The surface that this antibody Fv covered on its target, a DUF5615 domain-containing protein from Halobacteria, was built mostly from helices and loops. Acidic and basic side chains lay side by side there, interspersed with small polar and nonpolar ones.

Target sequence: MITFCTDEHVPSVFITTLRSNDYDVVRATDVFGEGTDDAQLLEYCGEHDRILLTHDKKDFSGTIGETVAHAGIVIYTDPVFLRRDPETAVRTLDRIFDHYPQKELANKRIWLDQWRT

Starting design: VH: EVQLQESGPSLVKPSQTLSLTCSVTGDSVTEDSWSWIRKFPGNKLEYMGYISDIGITDYHPSLKSRISITRDTSKNQYYLQLNSVTTEDTATYYCASSDLDVWGAGTTVTVSS VL: DIVLTQSPATLSVTPGDSVSLSCRASQSVDTDFHWYQQKSHESPRLLIKYAKKLDSGIPSRFSGSGSGTDFTLSINSVETEDFGMYFCQQTFSWLLTFGGGTKLEIK

The two are predicted to dock like this:
Amino acid sequence: MITFCTDEHVPSVFITTLRSNDYDVVRATDVFGEGTDDAQLLEYCGEHDRILLTHDKKDFSGTIGETVAHAGIVIYTDPVFLRRDPETAVRTLDRIFDHYPQKELANKRIWLDQWRT
Amino acid sequence: EVQLQESGPSLVKPSQTLSLTCSVTGDSVTEDSWSWIRKFPGNKLEYMGYISDIGITDYHPSLKSRISITRDTSKNQYYLQLNSVTTEDTATYYCASSDLDVWGAGTTVTVSS
Amino acid sequence: DIVLTQSPATLSVTPGDSVSLSCRASQSVDTDFHWYQQKSHESPRLLIKYAKKLDSGIPSRFSGSGSGTDFTLSINSVETEDFGMYFCQQTFSWLLTFGGGTKLEIK
């Protein structure tokens, strides 16, 4: 079972769809409430072996993603895809994890958009 | 910082095609989804549709038969085309980022003979 | 479509009053819910995102509460710059929808 943590920007319908498709998802806001900084969130994900799912590619795709140890980051650039076609977006994630065991994603960043058909 | 600016005609005759341009600065049009929204007289806001980071579009059901959203990645612009306009299409038209956290200034379009 | 119903349509107040604006969704939108301010001749300005989080640069006199179907925007001690239109908006569905607005006006 693939384990995720999500920031507040991830559409709620996509979280529900992930959970319905055997993904284990924890929302950052359920753990920290509002105001947690990006490095602290990423450290939490690493400590709990959860892949961070995030839209904020500028923060996590840059310096924080390079300097903070983590269990993997999946970055999406198009939140409308996740809202409109959540099942297709889950099938896209399935393709990623068909290629990579979750453990192999440690300290790596994957762009979801590169795996769309 | 991302900035959006609408441009196009302020007056369009009934049955004609309304064409608007959104110029995007501070980000690439391929790095997000981009939307068109309009505000009618009387302050009703309507989400018209979007174009995705890879060029996929979808539209409000009431507009699907006459709307088109396209882009030109070399000019960093995206466009609204609304065919067969009527006076009911008189509105202020906005372009916006996917999260609607960045909006253009808006352009008022009147459909009148 | 997810219908957002705002009340009241108009709220007349004196600067210094505290007010609450209501928005009700036709189905649960969880916390995928936002508040905008629009002053005359301006574009909408994001105030509150994800029901409760103030956008950057928004004064602390604004606050949001609610989840699911019932949401409230509160303004503690209204200032003269706060008069204008307020809209709620949901991002639960890809087809984004807005409330009809509440006009906050000087008494």
């Amino acid at each position: 079972m693939i384990t995720f943590c999500t920031d507040e920007h991830v559409p709620s319908v996509f979280i529900t769809t992930l959970r319905s498709n055997d993904y284990d998802v924890v929302r950052a806001t359920d753990v920290f409430g509002e105001g947690t900084d990006d490095a602290q969130l990423l450290e939490y994900c690493g400590e709990h072996d959860r892949i961070l799912l995030t839209h904020d590619k500028k923060d996590f795709s840059g310096t924080i993603g390079e300097t903070v140890a983590h269990a993997g980051i999946v970055i999406y650039t198009d939140p409308v895809f996740l809202r409109r076609d959540p099942e297709t977006a889950v099938r896209t994630l399935d393709r990623i994890f068909d290629h990579y065991p979750q453990k192999e994603l440690a300290n790596k960043r994957i762009w979801l958009d590169q795996w769309r058909t | 910082e991302v900035q959006l600016q609408e441009s196009g005609p302020s007056l369009v005759k009934p049955s004609q095609t309304l064409s608007l341009t959104c110029s995007v600065t501070g980000d690439s049009v391929t790095e997000d989804s981009w939307s068109w929204i309009r505000k009618f007289p009387g302050n009703k806001l309507e989400y018209m549709g979007y174009i995705s980071d890879i060029g996929i579009t979808d539209y409000h059901p009431s507009l699907k038969s006459r709307i088109s959203i396209t882009r030109d990645t070399s000019k960093n612009q995206y466009y609204l085309q609304l065919n067969s306009v009527t006076t009911e299409d008189t509105a202020t038209y906005y372009c916006a980022s996917s999260d609607l956290d960045v909006w253009g200034a808006g352009t008022t379009v009147t459909v009148s003979s | 479509d997810i219908v957002l119903t705002q009340s009241p349509a108009t709220l007349s107040v004196t600067p210094g009053d505290s007010v609450s604006l209501s928005c009700r969704a036709s189905q649960s939108v969880d916390t995928d819910f936002h508040w905008y301010q629009q002053k005359s001749h301006e574009s909408p300005r994001l105030l509150i995102k994800y029901a409760k989080k103030l956008d950057s640069g928004i004064p602390s006199r604004f606050s949001g509460s609610g989840s699911g179907t019932d949401f409230t925007l509160s303004i503690n001690s209204v200032e003269t710059e706060d008069f204008g239109m307020y809209f709620c908006q949901q991002t639960f569905s890809w087809l984004l929808t807005f409330g009809g607005g509440t006009k906050l006006e000087i008494k």

All structures and binding outcomes described here were computed, and none was measured. Binder residues carry H: for the heavy chain or L: for the light chain, and target residues have no prefix. Numbering runs sequentially along each chain rather than following an antibody scheme.

The first candidate combined H:Asp58Glu, L:Tyr50Asn, L:Ser93Thr and L:Trp94Asp. H:Asp58 had formed a salt bridge with Arg84, L:Tyr50 had rested on Glu8 and His9, L:Ser93 had grazed Arg83, and L:Trp94 had lain against both arginines. In our computational screen, these edits were predicted to weaken binding greatly. No reliable pose emerged. Losing the aromatic surfaces may have hurt, but no edit could be singled out.

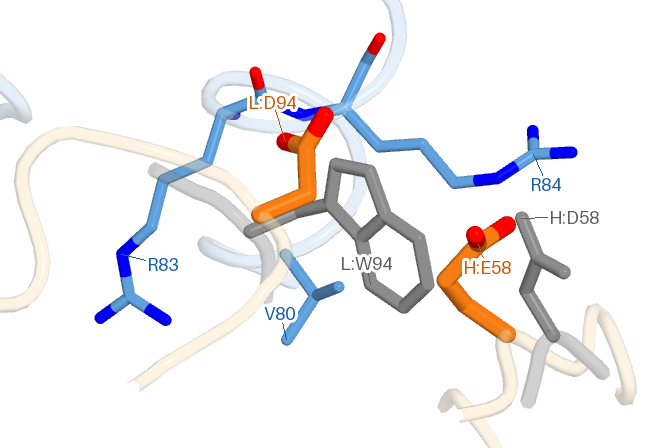
L:Trp94Asp and H:Asp58Glu are laid onto the earlier pose near Arg83 and Arg84, with old side chains gray, new ones orange and target residues blue. Dashes in these pictures mark polar contacts in a single prediction; some don't hold up in repeat predictions, and the text doesn't count them.

The next candidate carried H:Asp99Tyr, L:Asp32Thr and L:Tyr50Pro. H:Asp99 had paired with Arg83, L:Asp32 had hydrogen-bonded to the backbone and side chain of Ser12, and L:Tyr50 had covered Glu8 and His9. Due to these edits, the predicted interaction was severely undermined. The binder could not be placed with confidence, perhaps because polar anchors and packing were removed together.

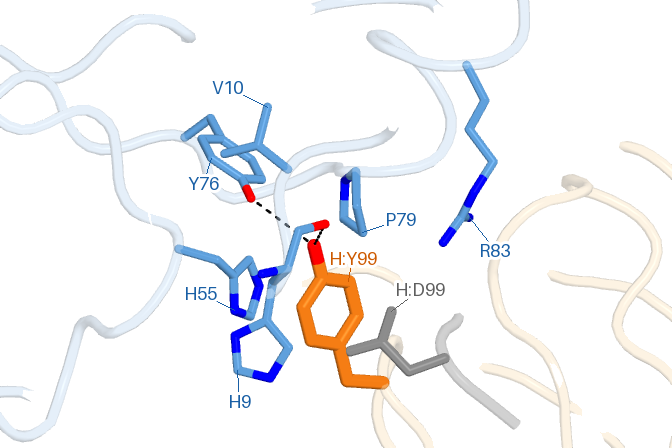
H:Asp99Tyr is shown near His55, Pro79 and Arg83.

H:Asp32Gly, H:Tyr50Arg, H:Ser52Ala and L:Asp32Glu followed. H:Asp32 had brushed His55, Thr77 and Pro79, H:Tyr50 had leaned on Val80, H:Ser52 had skimmed Asp78, and L:Asp32 had held Ser12. The modelled complex was far weaker than that of the best design so far, and its geometry was uncertain. A charge beside nonpolar Val80 and a longer acid at Ser12 were both plausible causes.

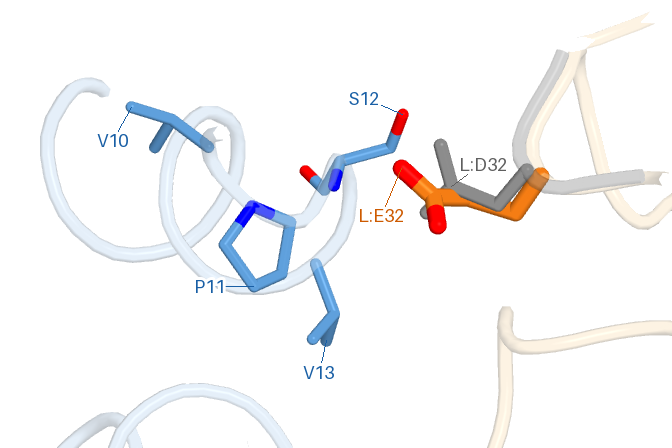
L:Asp32Glu is laid onto the earlier pose beside Pro11, Ser12 and Val13.

L:Thr91Ser was tried alone. The threonine had packed against Arg83 and hydrogen-bonded to it through its own backbone. Predicted binding roughly stayed put, and the edit was not kept. Serine only grazed Arg83, so the contacts did not explain why the change cost so little.

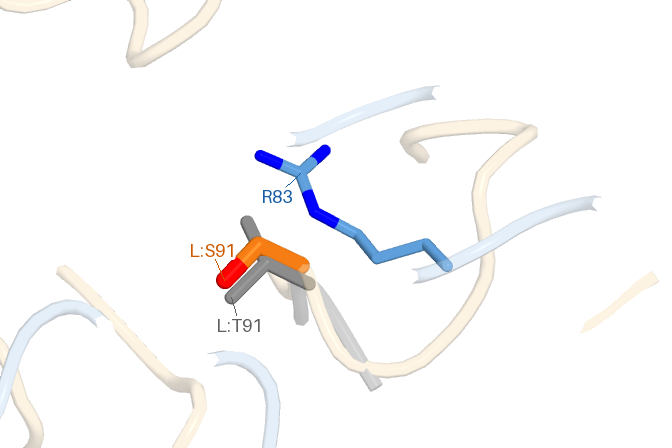
L:Thr91Ser is shown beside Arg83.

Another candidate joined H:Ser98Phe, L:Asp32Lys and L:Phe92Tyr. H:Ser98 had sat against Pro79, and both light-chain residues against Ser12. With these edits included, the binder was expected to fall far short of the best design so far. It found no convincing pose. Lysine cannot accept hydrogen bonds as aspartate does, and phenylalanine may have crowded Pro79.

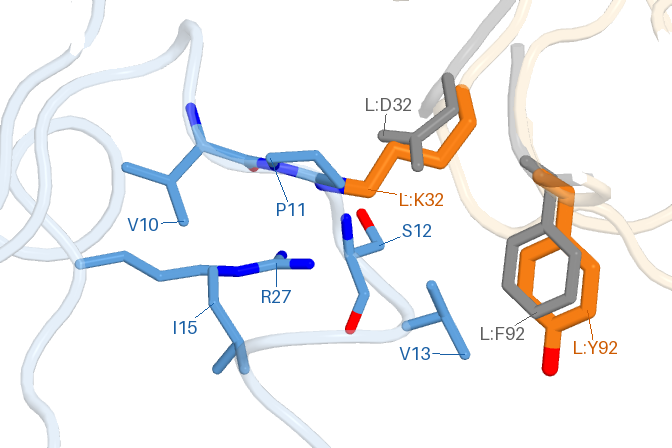
L:Asp32Lys and L:Phe92Tyr are laid onto the earlier pose near Ser12, Val13 and Arg27.

H:Tyr50Phe, H:Asp53Asn, H:Ser98Asp and L:Lys53Val came next. H:Tyr50 had touched Val80, H:Asp53 had hydrogen-bonded to Thr77, H:Ser98 had met Pro79, and L:Lys53 had paired with Glu8. Against the target, this candidate was predicted to perform far worse than the best design so far. Its placement was unresolved. An acid beside nonpolar Pro79 was one suspect among several.

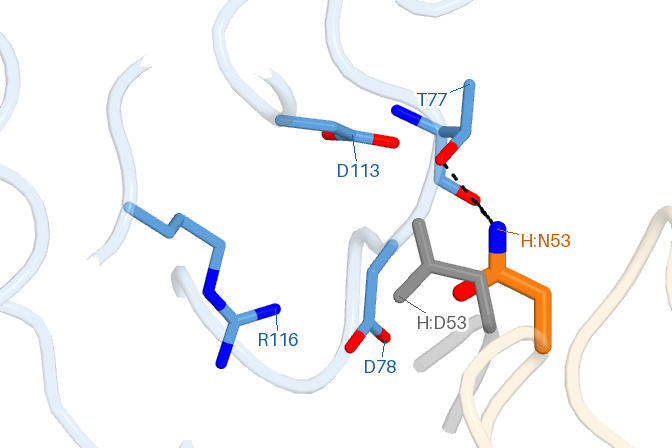
H:Asp53Asn is shown with Thr77, Asp78, Asp113 and Arg116.

H:Asp58Asn, L:Tyr50Pro and L:Ser93Tyr altered the acid paired with Arg84, the ring on Glu8 and His9, and a serine at the edge of Arg83. Our screen predicted much weaker binding and gave no dependable pose. Neutralizing the acid or constraining the light-chain loop with proline could each have contributed.

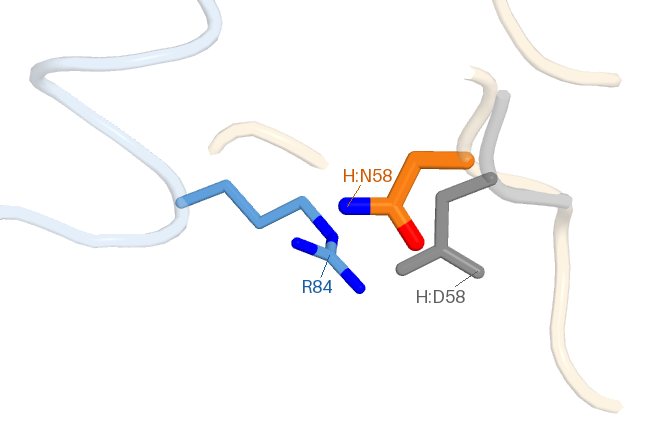
H:Asp58Asn is laid onto the earlier pose beside Arg84.

H:Asp53Glu was then made alone. The aspartate, in CDR-H2, had hydrogen-bonded to Thr77 while sitting near the like charges of Asp78 and Asp113. Due to this edit, the modelled interaction was badly undermined, and no clear pose remained. The longer side chain may have pushed its negative charge closer to the target's acids.

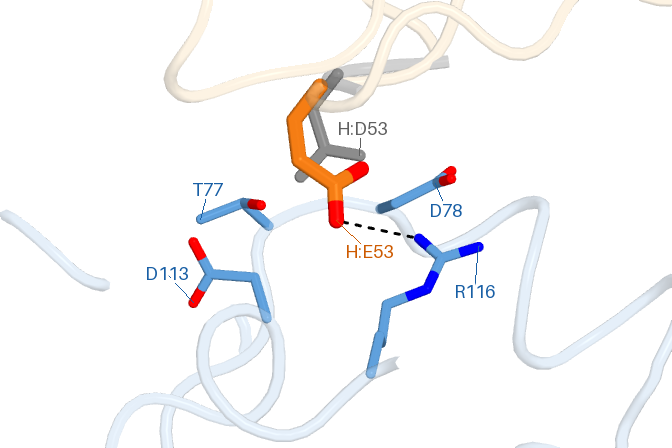
H:Asp53Glu is shown near Thr77, Asp78 and Asp113.

The next candidate carried H:Ser33Tyr, H:Asp53Tyr, H:Ser98Asn and L:Ser93Leu. The old residues had, respectively, hydrogen-bonded to Asp78, hydrogen-bonded to Thr77, rested on Pro79 and brushed Arg83. The complex was predicted to hold far less tightly than that of the best design so far, with no trustworthy pose. Every replacement was larger, which suggested crowding.

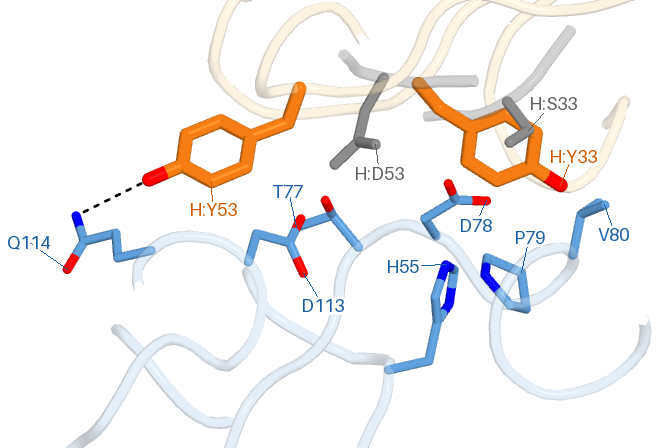
H:Asp53Tyr and H:Ser33Tyr are shown near Thr77, Asp78, Pro79 and Asp113.

L:Asp32Gln changed only the CDR-L1 aspartate that had packed against Ser12 and hydrogen-bonded to it. Predicted binding went down sharply, and the pose became uncertain. Ser12 seemed to need a short carboxylate, a reading consistent with the earlier candidates bearing threonine, glutamate or lysine here. The starting design remained the best design so far.

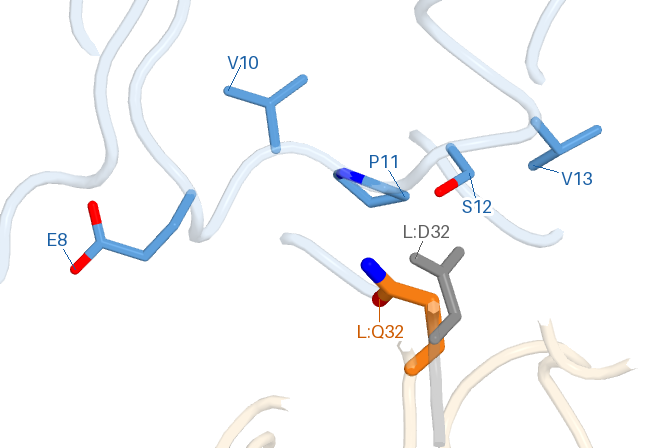
L:Asp32Gln is shown with Glu8, Pro11, Ser12 and Val13.

H:Asp53Gly removed the side chain that had bonded to Thr77 near Asp78 and Asp113. With this edit included, the binder was expected to outbind the best design so far, and it was carried forward. Glycine made no lasting contact, while H:Asp32 gained a hydrogen bond to His55. Relief of charge repulsion probably outweighed the lost bond: a residue can make a good contact and still be a net burden.

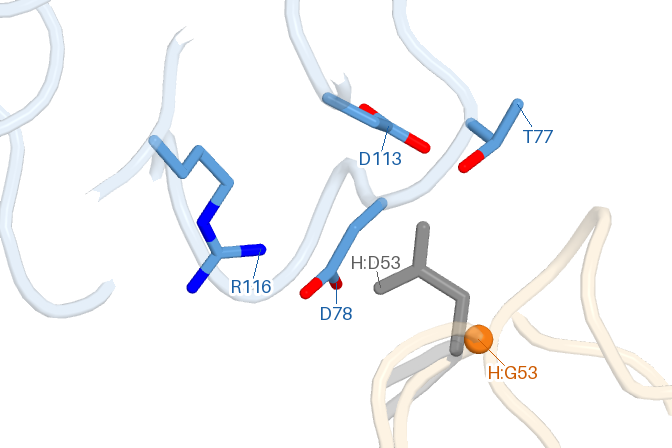
H:Asp53Gly is shown near Thr77, Asp78 and Asp113.

On that background came H:Asp99Ser, L:Asp30Gln and L:Ser93Glu. H:Asp99 had formed a salt bridge with Arg83, L:Asp30 had rested on Ser12, and L:Ser93 had grazed Arg83. In the predictions, this candidate performed far worse than the best design so far. The salt bridge vanished, as did the backbone hydrogen bond from L:Thr91 to Arg83. The glutamine hardly reached Ser12, and the glutamate only brushed Arg83, apparently no substitute for the lost acid.

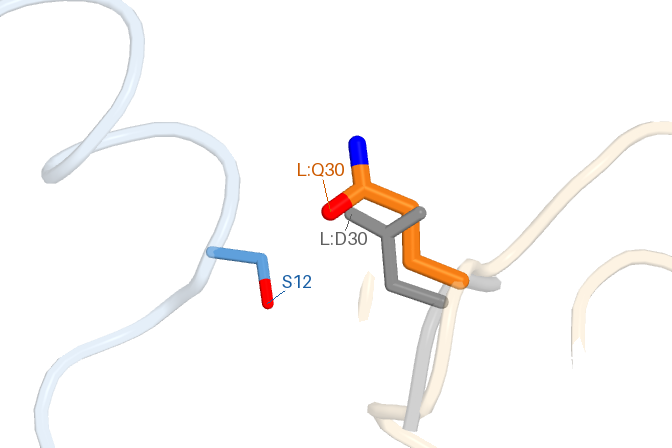
L:Asp30Gln is shown beside Ser12.

H:Glu31Ser, H:Ser98Ile and L:Lys53Leu were tried together. H:Glu31 had lain against Lys57, H:Ser98 against Pro79, and L:Lys53 had formed a salt bridge with Glu8. In our screen, the edits were predicted to strengthen binding, and all were kept. H:Ser31 just touched Thr77, H:Ile98 covered Pro79 and Val80, and L:Leu53 packed against Glu8 and Glu34, while L:Lys49 took over the salt bridge. Broader packing with the charge pairing preserved was a likely explanation, though no edit was isolated.

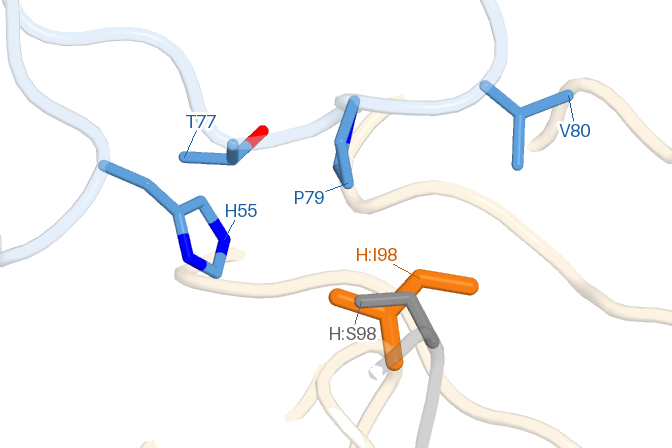
H:Ser98Ile is shown with His55, Thr77, Pro79 and Val80.

The next candidate combined H:Ser33Val, H:Gly53Asn, L:Thr31Arg and L:Phe92Tyr. H:Ser33 had by now hydrogen-bonded to the backbone of Thr77, which residue H:Gly53 only skimmed. L:Thr31 had brushed Ser12 and Arg27, and L:Phe92 had rested on Ser12. Due to these edits, the predicted interaction was reinforced, and this became the best design so far.

H:Val33 packed against Asp78, and H:Asn53 met Thr77 and hydrogen-bonded to Asp113. L:Arg31 lay along Arg27 despite their like charges, forming a hydrogen bond with Thr29 and a salt bridge with the target's Asp30. L:Tyr92 covered Ser12 and Val13. Elsewhere, H:Asp58 gained packing against Arg84, while H:Asp32 lost its bond to His55, H:Ser52 its packing against Asp78, and L:Lys49 its bridge to Glu8. The gains seemingly outweighed the losses, with credit belonging to the group. H:Asn53 and L:Tyr92 had each appeared in a much weaker candidate, so a poor combination had not ruled out its members.

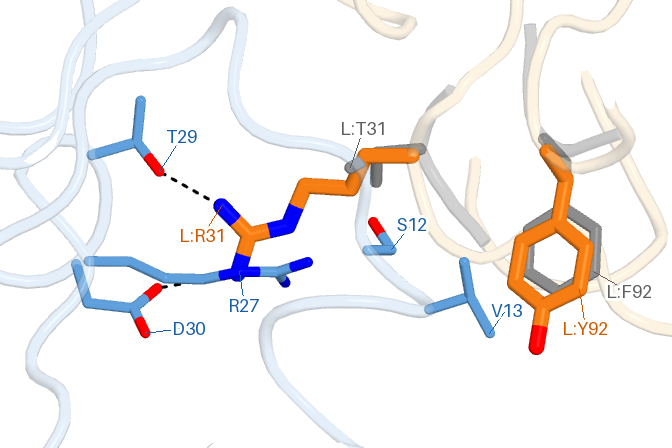
L:Thr31Arg and L:Phe92Tyr are shown with the target's Ser12, Val13, Arg27, Thr29 and Asp30.

L:Thr91Ser returned in this new setting, where threonine still packed against Arg83 and bonded to it through the backbone. The modelled complex held about as tightly as that of the best design so far, and threonine stayed. Serine lost the packing but retained the backbone bond, suggesting that the methyl group contributed little.

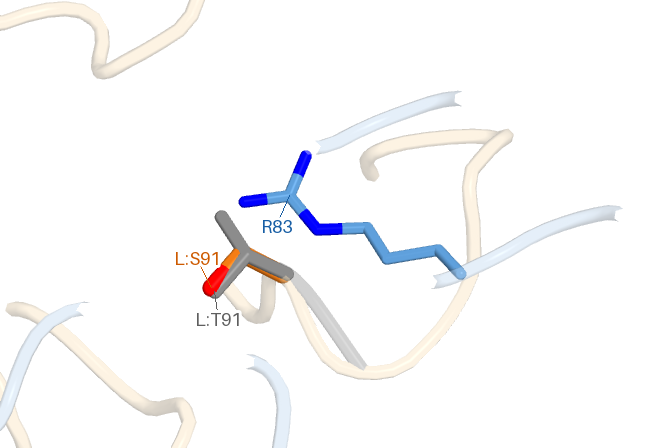
L:Thr91Ser is shown next to Arg83.

H:Ser97Gly, H:Asp101Ser, L:Tyr50Trp and L:Tyr92Asp followed. H:Ser97 had grazed Lys57, H:Asp101 had formed a salt bridge with it, L:Tyr50 had covered Glu8 and His9, and L:Tyr92 had covered Ser12 and Val13. Predicted binding went down steeply. Neither new heavy-chain residue held a contact, and L:Asp92 scarcely reached Val13, although tryptophan preserved the packing against Glu8 and His9. H:Ile98 came off Pro79 and Val80, and H:Asn53 traded packing for a hydrogen bond at Thr77. New contacts of H:Val33 with Val80 and H:Asp99 with Arg83 apparently could not repay these losses.

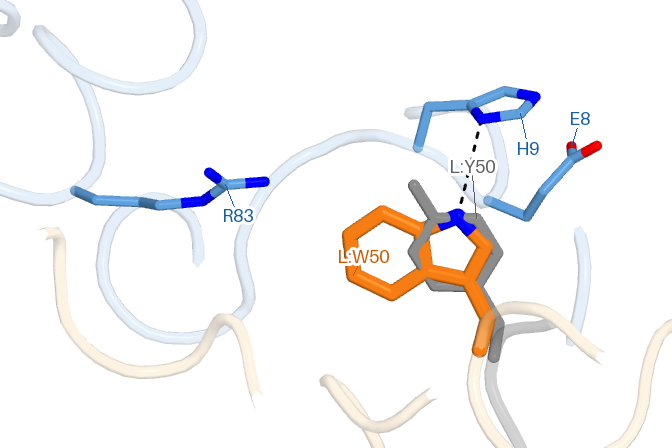
L:Tyr50Trp is shown with Glu8, His9 and Arg83.

Another candidate carried H:Val33Ser, H:Ile98Thr, L:Arg31Thr and L:Thr91Ser. H:Val33 had touched Asp78, H:Ile98 had covered Pro79 and Val80, L:Arg31 had engaged Arg27, Thr29 and Asp30, and L:Thr91 had held Arg83. With these edits included, the binder was expected to underperform the best design so far, and they were dropped. L:Ser91 kept its backbone bond, but the other new residues made only glancing contacts. L:Asp30 lost its hydrogen bond to Ser12, and H:Asn53 again swapped packing for a bond to Thr77. Since L:Thr91Ser alone had been neutral, the cost probably lay among the other edits.

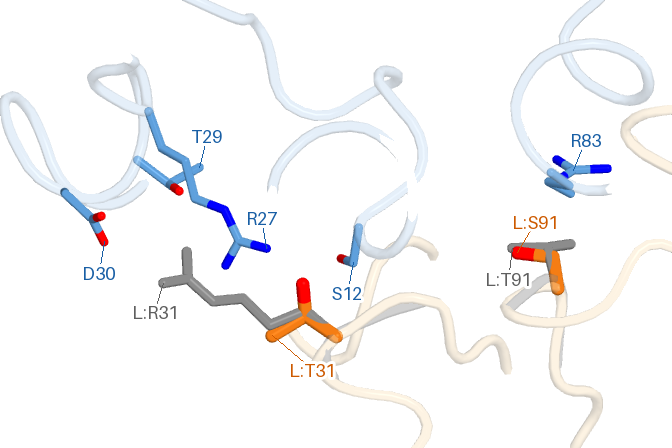
L:Arg31Thr and L:Thr91Ser are shown with the target's Ser12, Arg27, Thr29, Asp30 and Arg83.

The best design overall differed from the start by H:Glu31Ser, H:Ser33Val, H:Asp53Asn, H:Ser98Ile, L:Thr31Arg, L:Lys53Leu and L:Phe92Tyr. It was predicted to bind far better than the starting design, and its interface was modelled with confidence.

Final design: VH: EVQLQESGPSLVKPSQTLSLTCSVTGDSVTSDVWSWIRKFPGNKLEYMGYISNIGITDYHPSLKSRISITRDTSKNQYYLQLNSVTTEDTATYYCASIDLDVWGAGTTVTVSS VL: DIVLTQSPATLSVTPGDSVSLSCRASQSVDRDFHWYQQKSHESPRLLIKYAKLLDSGIPSRFSGSGSGTDFTLSINSVETEDFGMYFCQQTYSWLLTFGGGTKLEIK

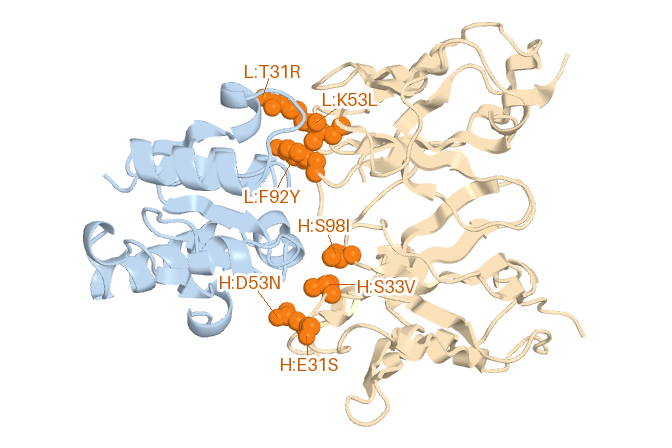
The whole final complex is shown with the target pale blue, the binder pale orange and the side chains that differ from the start as orange spheres.

The predictions favored a binder that matched this mixed surface patch by patch. Single edits gave the clearest lessons: aspartate at L:32 to hold Ser12, and no acid at H:53 beside Asp78 and Asp113. Glycine helped there, and the final design used neutral asparagine. At L:91, threonine and serine served about equally.

The remaining preferences rested on grouped edits and modelled contacts, and so were less certain. Aspartates faced the target's bases, with H:58 at Arg84, L:30 at Arg27, and H:99 and H:101 at Lys57, although H:99 paired with Arg83 in some models. Arginine at L:31 reached the target's Asp30. Aliphatic side chains suited H:98 over Pro79 and Val80, as well as H:33 and L:53, while aromatic rings at H:50, L:50, L:92 and L:94 supplied broad packing. The predictions argued against lengthening or neutralizing L:Asp32, stripping away the acids that faced basic residues, trading those rings for small or charged side chains, and crowding bulky rings against the stretch from Thr77 to Val80.